# Reshaping a minibinder on the strands of a DUF4249 protein

The surface that this binder covered was built largely from beta strands, with aromatic and branched hydrophobic side chains lying among charged and polar ones. It belonged to our target, a DUF4249 family protein from Ignavibacteria.

Target sequence: MKKLLQVFLISIIFISCREEIVSPDNPAGNINEPVYSRTSFSYTFTINAENITRLVRDNTNLNITSSRIFLIIDDYASGRVEINIQNDDSFIIYSSVFANNTYGIIEEFEGYLPAYITINFIDFTGKFKVILSNSD

Starting minibinder, helical and 90 residues long: SYEDLSEEEKEELFKIFLDASIEFLKLAAELRKKGKLTGEQKERSKDLIVEMVDFLINHDPDKMNDEDYEEMFEVYDEIIEMYEEIKKLQ

Predicted structure:
Amino acid sequence: MKKLLQVFLISIIFISCREEIVSPDNPAGNINEPVYSRTSFSYTFTINAENITRLVRDNTNLNITSSRIFLIIDDYASGRVEINIQNDDSFIIYSSVFANNTYGIIEEFEGYLPAYITINFIDFTGKFKVILSNSD
Amino acid sequence: SYEDLSEEEKEELFKIFLDASIEFLKLAAELRKKGKLTGEQKERSKDLIVEMVDFLINHDPDKMNDEDYEEMFEVYDEIIEMYEEIKKLQ
């Protein structure tokens, strides 16, 4: 009797703890709500998008001259995304357009400060993440 | 324990993982394009890339708890093991 009750109580605790801890249910945030992450070496933008049309322009606040983009599109369904990275003189370092799943687009740049990032969503549905980081 | 690390140290761990993930992706893609992977290696590298990308899209270093860092290291160990195996084919 006491052993059975103890096992049952432990099981309830584990179930409750798992539910509270387990799920970054949407680490990309809620639908159409951007998630930003910044570290000393990186700028990251993530969105779980459903049919959005939106222009994002941001200062990366990076002080680096060896840069790398890592770009993921998952669960792509429709629309497109246009991405540009510019230095502090408005020179375009990187420009691309995507309308499909990608599982790691990798581009590297040397000699340019990646001061600004522009991300233009046009009727876009999918999970989008870009990591702009120091490549050293 | 990861909770004893500074934020700077945690950022460095994530950067090590990100760098390893990218180098593995580059190597696996190169060897697949050159036809140097066995069928078994193609399947294992594909499964690992899916796991790696799924981790990266769902986590940011400033929002990760100790369990997330433990998962990151498990994926990292798999990446290094597979990388060292297929690097021999380069």
């Amino acid at each position: 009797m006491k052993k059975l009750l103890q096992v049952f109580l432990i099981s309830i605790i584990f179930i409750s703890c798992r539910e509270e801890i387990v799920s970054p249910d949407n680490p990309a945030g809620n639908i159409n709500e951007p998630v930003y992450s910044r570290t000393s070496f990186s700028y990251t933008f993530t969105i779980n998008a459903e049919n959005i049309t939106r222009l994002v322009r941001d200062n990366t606040n990076l002080n680096i001259t060896s840069s790398r983009i890592f770009l993921i599109i998952d669960d792509y369904a429709s629309g497109r995304v246009e991405i540009n990275i510019q230095n502090d003189d408005s020179f375009i370092i990187y420009s691309s357009v995507f309308a499909n799943n990608t599982y790691g687009i990798i581009e590297e740049f040397e000699g340019y400060l990646p001061a600004y990032i522009t991300i233009n969503f046009i009727d876009f549905t999918g999970k989008f993440k870009v990591i702009l980081s120091n490549s050293d | 324990s990861y909770e004893d690390l500074s934020e700077e140290e945690k950022e460095e761990l994530f950067k090590i993982f990100l760098d390893a993930s990218i180098e593995f992706l580059k190597l696996a893609a190169e060897l697949r394009k050159k036809g140097k992977l066995t069928g078994e290696q193609k399947e294992r590298s594909k499964d690992l890339i899916v796991e790696m990308v799924d981790f990266l899209i769902n986590h940011d270093p400033d929002k990760m708890n100790d369990e997330d860092y433990e998962e990151m290291f498990e994926v990292y160990d798999e990446i290094i093991e597979m990388y060292e195996e297929i690097k021999k084919l380069q």

Nothing here was measured: every structure and every change in binding came from computation. In each round, a script made substitutions in the best binder so far, which we will call the baseline.

## 1. Leu18Ala + Glu67Ala

We began with the binder's Leu18, on helix 1, which rested against target Ile131, and Glu67, on helix 3, which only grazed target Ile21. Predicted binding was much weaker, with no reliable placement on the target. Trimming leucine to a methyl group probably left a hydrophobic gap, although the paired substitutions could not be separated.

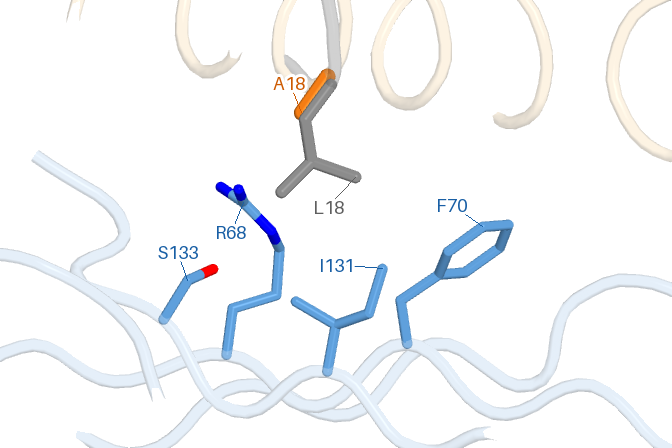
Leu18Ala, overlaid on the earlier pose near target Arg68, Phe70 and Ile131, with the old side chain gray, the new one orange and target residues blue. These views use one predicted model apiece and draw its polar contacts as dashes; only those that persist from model to model count as bonds in the text.

## 2. Val53Trp

Over on helix 2, the binder's Val53 sat against target Ile72 and Tyr103. The tryptophan variant was a far poorer predicted binder. Trp53 kept Tyr103 but lost Ile72, while binder Leu25 picked up target Gly104. The indole was probably too bulky for a spot that suited a compact side chain.

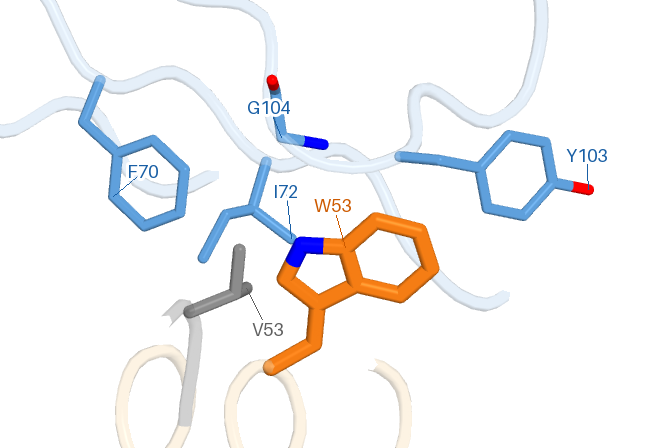
Val53Trp with target Phe70, Ile72, Tyr103 and Gly104.

## 3. Leu56Phe

One turn along, binder Leu56 touched target Phe70, and its backbone hydrogen-bonded to target Lys129. With phenylalanine, the design was predicted to bind more tightly, and it became the baseline.

Phe56 kept both interactions and also reached target Ile72 and Ile131, although binder Ile57 slipped away from Lys129. The flat ring apparently covered more of this hydrophobic patch than leucine could.

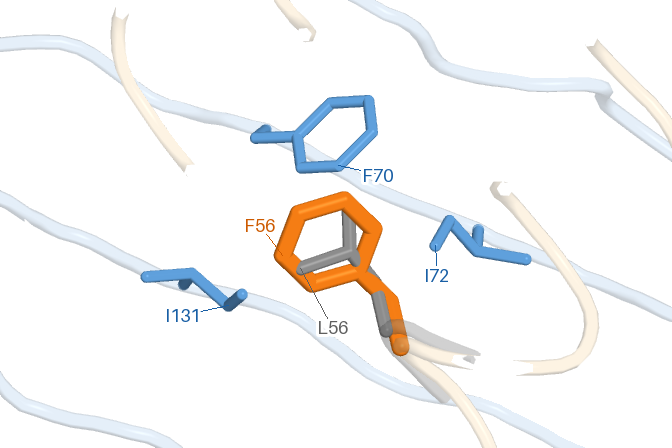
Leu56Phe with target Phe70, Ile72 and Ile131, the old binder overlaid on the new pose.

## 4. Tyr2Phe + Phe56Glu

Binder Tyr2, in the opening loop, brushed target Phe14, while Phe56 lay across target Phe70, Ile72 and Ile131. This pair made predicted binding much weaker. Phe2 now touched target Ile12, and Glu56 lost Ile131 but kept its other contacts, including the backbone hydrogen bond. Stripping water from a carboxylate among hydrophobic groups is costly, so I suspect Glu56, though it was not tested alone.

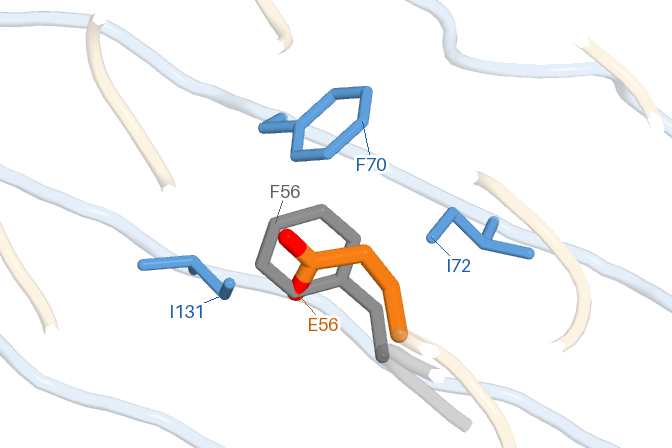
Phe56Glu with target Phe70, Ile72 and Ile131.

## 5. Ile22Val + Ala29Arg

Back on helix 1, binder Ile22 leaned on target Arg68, Phe70 and Ile106, and Ala29 had no lasting target contact. The result was a better predicted binder, and both substitutions entered the baseline.

Val22 gave up Phe70 but held Arg68 and Ile106. Arg29 hydrogen-bonded to the backbone of target Tyr103 and Gly104. Arginine's long reach and hydrogen-bond donors suit exposed backbone carbonyls, which may explain the gain, but neither substitution could be credited separately.

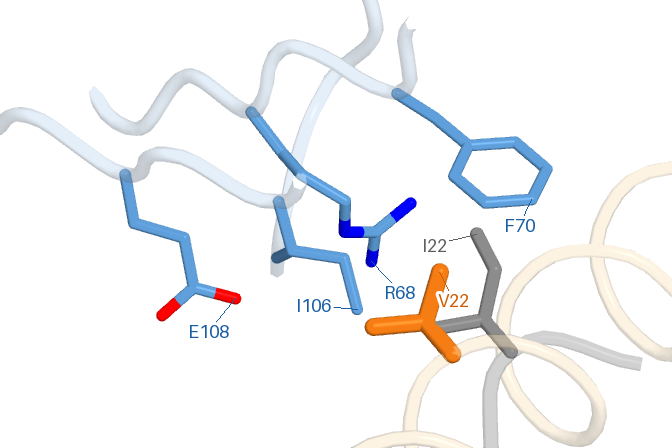
Ile22Val with target Arg68, Phe70, Ile106 and Glu108.

## 6. Asp19Asn

The binder's Asp19, also on helix 1, formed a salt bridge with target Arg68. Its amide counterpart was predicted to bind far more weakly. The binder adopted a different pose, with Asn19 against target Phe41. Since these side chains are nearly the same size, the negative charge had probably helped hold the helix in position.

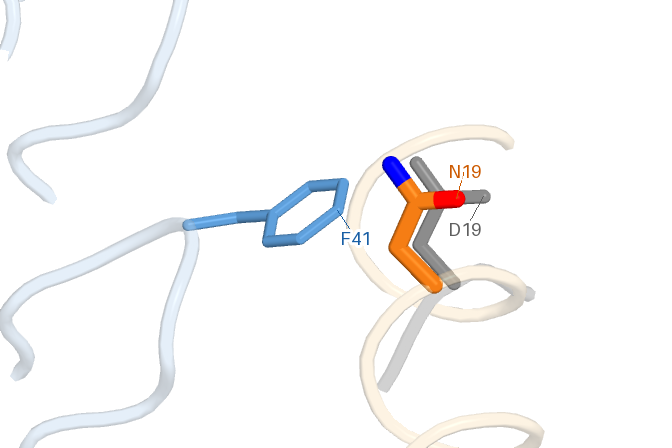
Asp19Asn with target Phe41, the old binder overlaid on the new pose.

## 7. Glu3Gln + Leu25Phe

Here binder Glu3, in the opening loop, had a salt bridge to target Arg18, and Leu25, on helix 1, nestled against target Phe70 and Ile106. Predicted binding came out much weaker. The pose changed, leaving Gln3 without a steady partner and Phe25 on target Ile12. The ring may have been too large for leucine's place, although the lost charge could also have contributed.

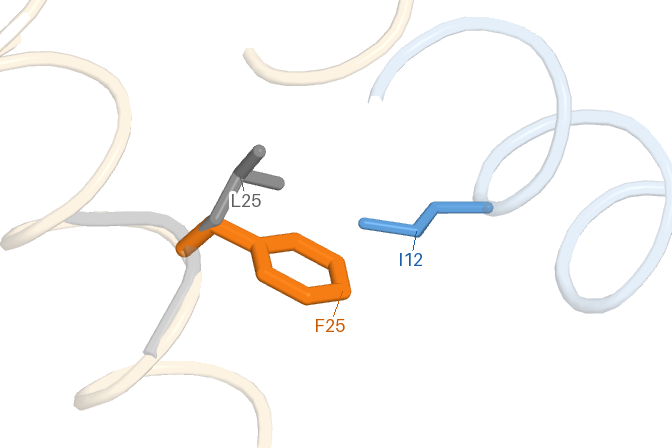
Leu25Phe with target Ile12, the old binder overlaid on the new pose.

## 8. Asp4Glu + Leu13Met

Neither binder Asp4, in the opening loop, nor Leu13, on helix 1, touched the target consistently. Predicted binding was essentially unchanged, so the baseline stood. Glu4 just skimmed target Phe14, and Met13 found no partner, as seemed reasonable for conservative substitutions at the margins.

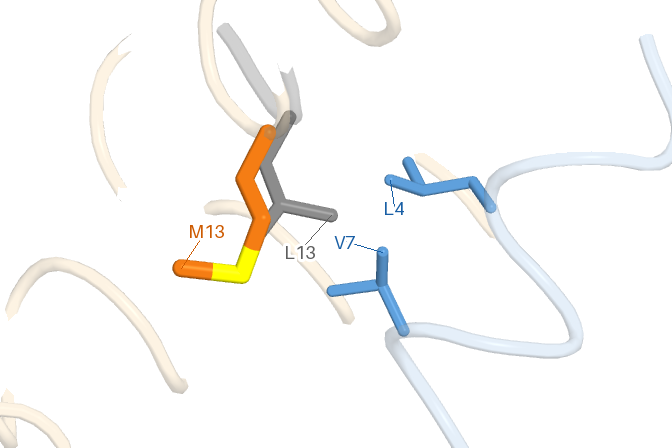
Leu13Met with target Leu4 and Val7.

## 9. Asp62Asn

In the loop after helix 2, binder Asp62 rested on target Ser37 and hydrogen-bonded to it. The variant was predicted to bind about as tightly and was set aside.

Asn62 kept that hydrogen bond and added one to the backbone of target Arg38. Binder Asp60 traded its salt bridge with target Lys129 for a hydrogen bond to Ser37, while binder His59 and Asp68 met target Asn26. These polar exchanges may simply have balanced out.

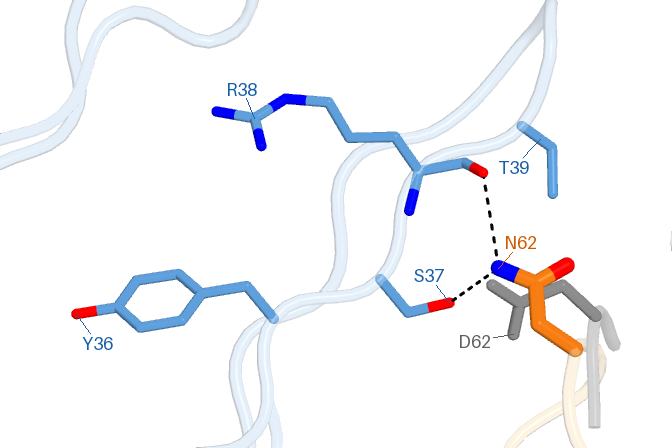
Asp62Asn with target Tyr36, Ser37, Arg38 and Thr39.

## 10. Ile57Glu

On helix 2, binder Ile57 lay against target Ile72, Lys127 and Lys129. Glutamate gave a much poorer predicted binder, with no dependable pose. The lysines might have looked like inviting partners, but their long stems are hydrocarbon. Isoleucine probably suited those stems and Ile72, whereas glutamate brought a negative charge near target Asp74.

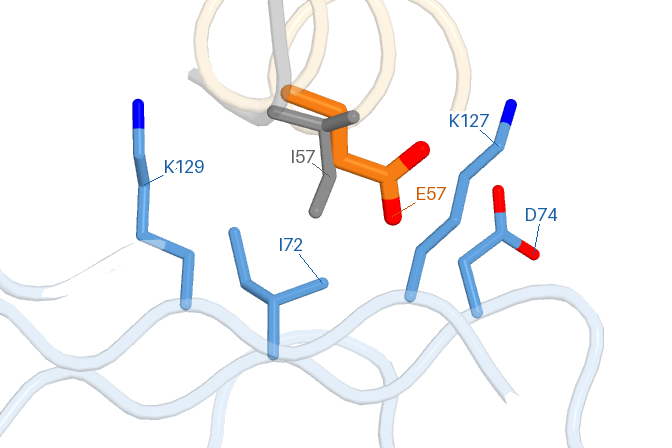
Ile57Glu, overlaid on the earlier pose, with target Ile72, Asp74, Lys127 and Lys129.

## 11. Phe14Ile + Asp19Trp

Both sites were on helix 1, where binder Phe14 lightly touched target Phe41 and Asp19 paired with target Arg68. The design was predicted to bind much more weakly and could not be placed with confidence. Losing the salt bridge was a plausible cause, given round 6, though the bulk of Trp19 or the missing ring at position 14 may have added to it.

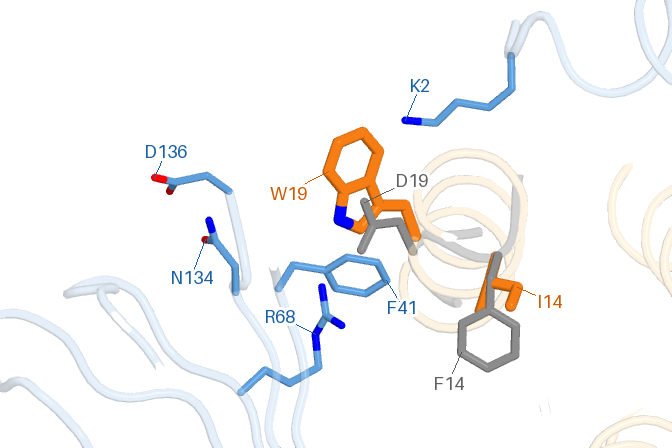
Phe14Ile + Asp19Trp, overlaid on the earlier pose, with target Phe41, Arg68, Asn134 and Asp136.

## 12. Glu11Asp

Earlier in that helix, binder Glu11 touched target Thr39 and hydrogen-bonded to the side chain and backbone of target Ser40. Shortening it left predicted binding about level, and the baseline stayed.

Asp11 preserved those interactions and touched target Phe41. Binder Phe14 also settled against Phe41, and binder Asp60 hydrogen-bonded to target Thr46. Either length of acid evidently served Ser40.

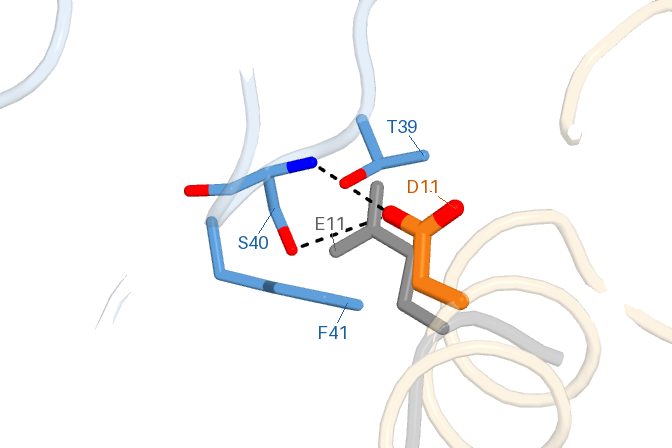
Glu11Asp with target Thr39, Ser40 and Phe41.

## 13. Leu5Phe + Glu67Trp

In this baseline, binder Leu5, in the opening loop, and Glu67, on helix 3, had no persistent target contacts. The aromatic pair made little difference to predicted binding and was not kept. Phe5 stayed unengaged, Trp67 reached target Ile21 and Ser23, and binder Lys15 touched target Asn134 and hydrogen-bonded to its backbone. The new contacts did not explain why nothing was gained.

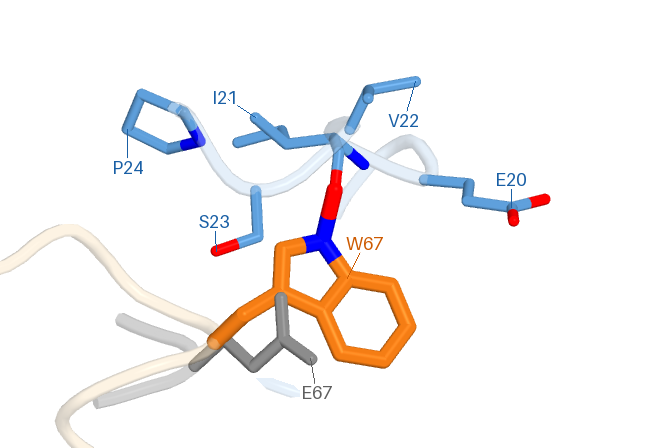
Glu67Trp with target Glu20, Ile21, Val22, Ser23 and Pro24.

## 14. Phe14Trp

We returned to binder Phe14 and its glancing contact with target Phe41. Predicted binding was stronger, and this variant became the baseline. Trp14 now packed against Phe41, so the larger indole probably closed a gap that the smaller ring had left. This fitted the idea that isoleucine had offered too little reach here.

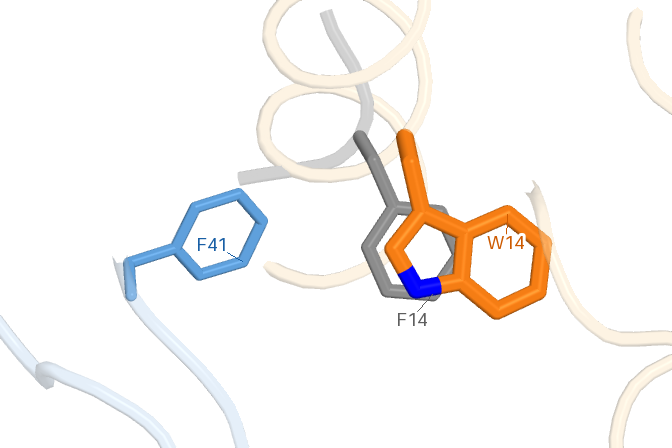
Phe14Trp with target Phe41.

## 15. Leu13Glu + Lys26Arg

On helix 1, binder Leu13 now grazed target Ile10, while Lys26 lay on target Ile106 and formed a salt bridge with target Glu108. The pair produced a far poorer predicted binder, for which no convincing pose emerged. Arginine preserved the positive charge, so I would look first at Glu13, an acid in a site that had accepted leucine or methionine. That attribution remained a guess.

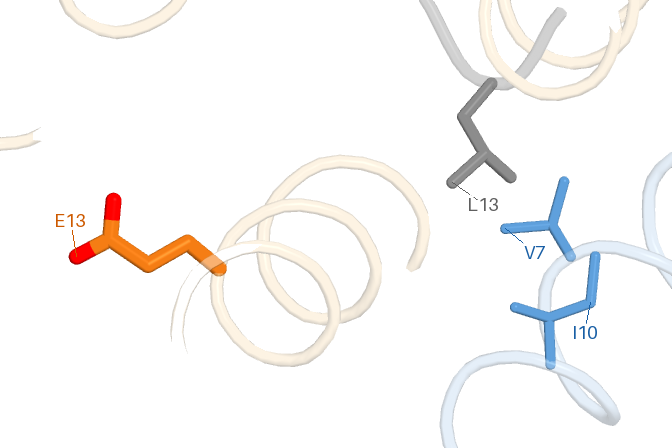
Leu13Glu, overlaid on the earlier pose, with target Val7 and Ile10.

## 16. Glu3Arg

By now binder Glu3 sat near target Glu20, a pairing of like charges. Reversing the charge left predicted binding much the same, and the baseline was retained. Arg3 made no stable target contact, suggesting that this loop's charge mattered little. That also shifted suspicion in round 7 toward Phe25.

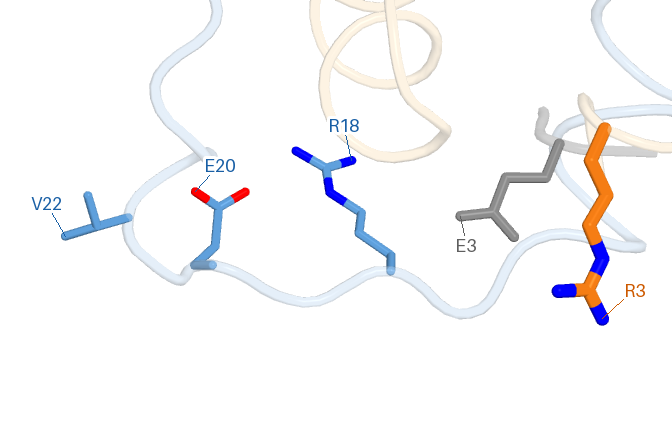
Glu3Arg with target Arg18, Glu20 and Val22.

## 17. Lys26Asn + Ile80Trp

Binder Lys26 still engaged target Ile106 and Glu108, and Ile80, on helix 3, touched target Leu4. This was a comparable predicted binder, and it was not adopted.

Asn26 lost the salt bridge and scarcely reached Ile106. Trp80 had no regular contact, although binder Tyr76 gained a hydrogen bond to the backbone of target Leu4. Unless that compensated, the bridge to Glu108 appeared dispensable.

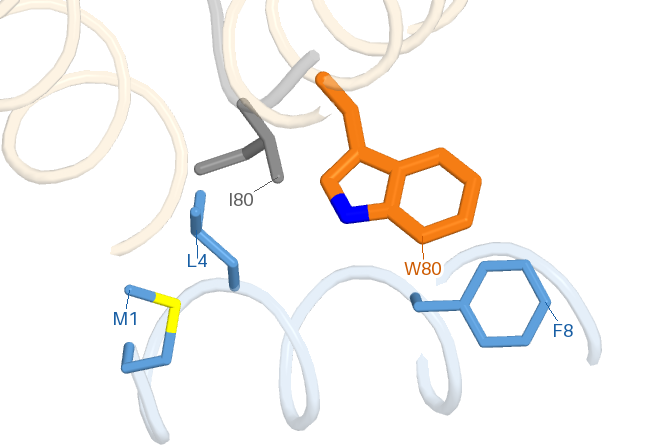
Ile80Trp with target Met1, Leu4 and Phe8.

## 18. Leu25Val + Lys63Arg

The binder's Leu25 touched target Phe70 and Ile106, while its loop residue Lys63 lay on target Val35 and hydrogen-bonded to the backbone of target Tyr36. Predicted binding hardly moved, and neither did the baseline.

Val25 kept only Ile106, and Arg63 shifted to target Pro27. Binder Leu18 also left Phe70, but binder Met52 moved onto it, and the backbone of binder Asn58 hydrogen-bonded to target Asn26. Repacking seemed to accommodate a smaller residue at position 25 more readily than a larger one.

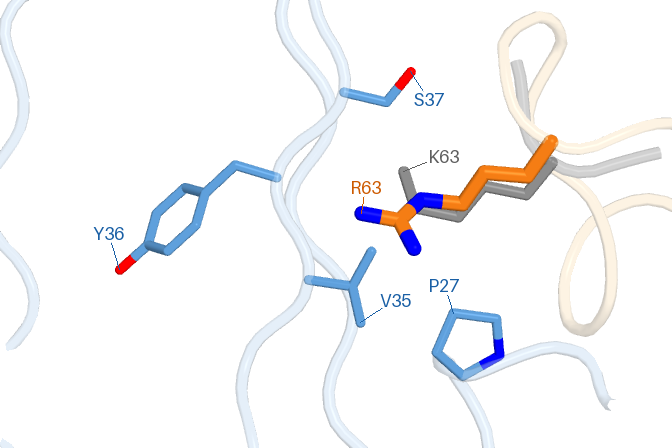
Lys63Arg with target Pro27, Val35, Tyr36 and Ser37.

## 19. Asp4Val + Phe56Ser

Binder Asp4 had no steady partner, while Phe56 covered target Phe70 and Ile131 and kept its backbone bond to target Lys129. The variant was predicted to bind far more weakly, and its placement was uncertain. Val4 could not be excluded, but a small, polar serine probably left the hydrophobic patch uncovered, consistent with the other substitutions at position 56.

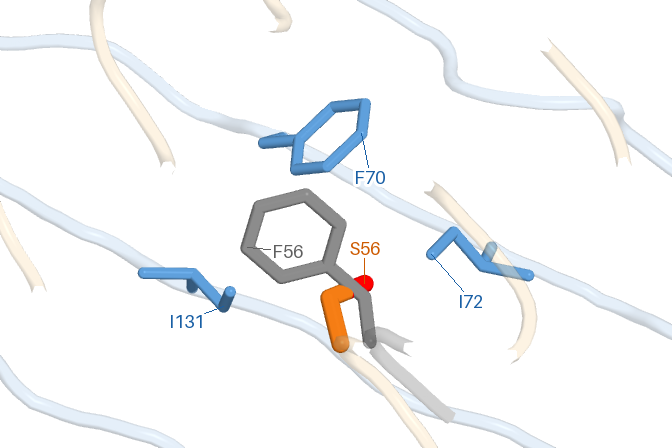
Phe56Ser, overlaid on the earlier pose, with target Phe70, Ile72 and Ile131.

## What this target asked of a binder

The best design came from round 14 and carried Phe14Trp + Ile22Val + Ala29Arg + Leu56Phe. It was a much better predicted binder than the starting design, with a confidently modelled interface.

Final sequence: SYEDLSEEEKEELWKIFLDASVEFLKLARELRKKGKLTGEQKERSKDLIVEMVDFFINHDPDKMNDEDYEEMFEVYDEIIEMYEEIKKLQ

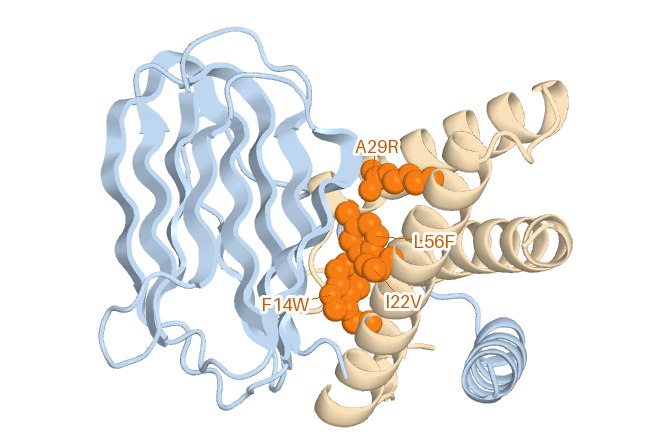
The final complex, with the target pale blue, the binder pale orange and the side chains that differ from the start as orange spheres.

The predictions favored hydrophobic cover, matched in size, over target Phe70, Ile72, Ile106 and Ile131. On the binder, that meant phenylalanine at 56, leucine at 18, isoleucine at 57 and modest aliphatic side chains at 22, 25 and 53. Tryptophan at binder position 14 suited target Phe41.

Around that core, they favored binder Asp19 opposite target Arg68, and accepted either acid at 11 beside target Ser40. Binder Arg29, reaching the backbone of target Tyr103 and Gly104, was favored in combination with Val22. Charge at binder positions 3, 26 and 62 seemed negotiable.

The clearest things to avoid, by these predictions, were neutralizing binder Asp19, crowding position 53 with tryptophan and putting an acid at 57. Paired substitutions also cautioned against alanine at 18, a ring at 25, an acid at 13 and a polar or charged side chain at 56.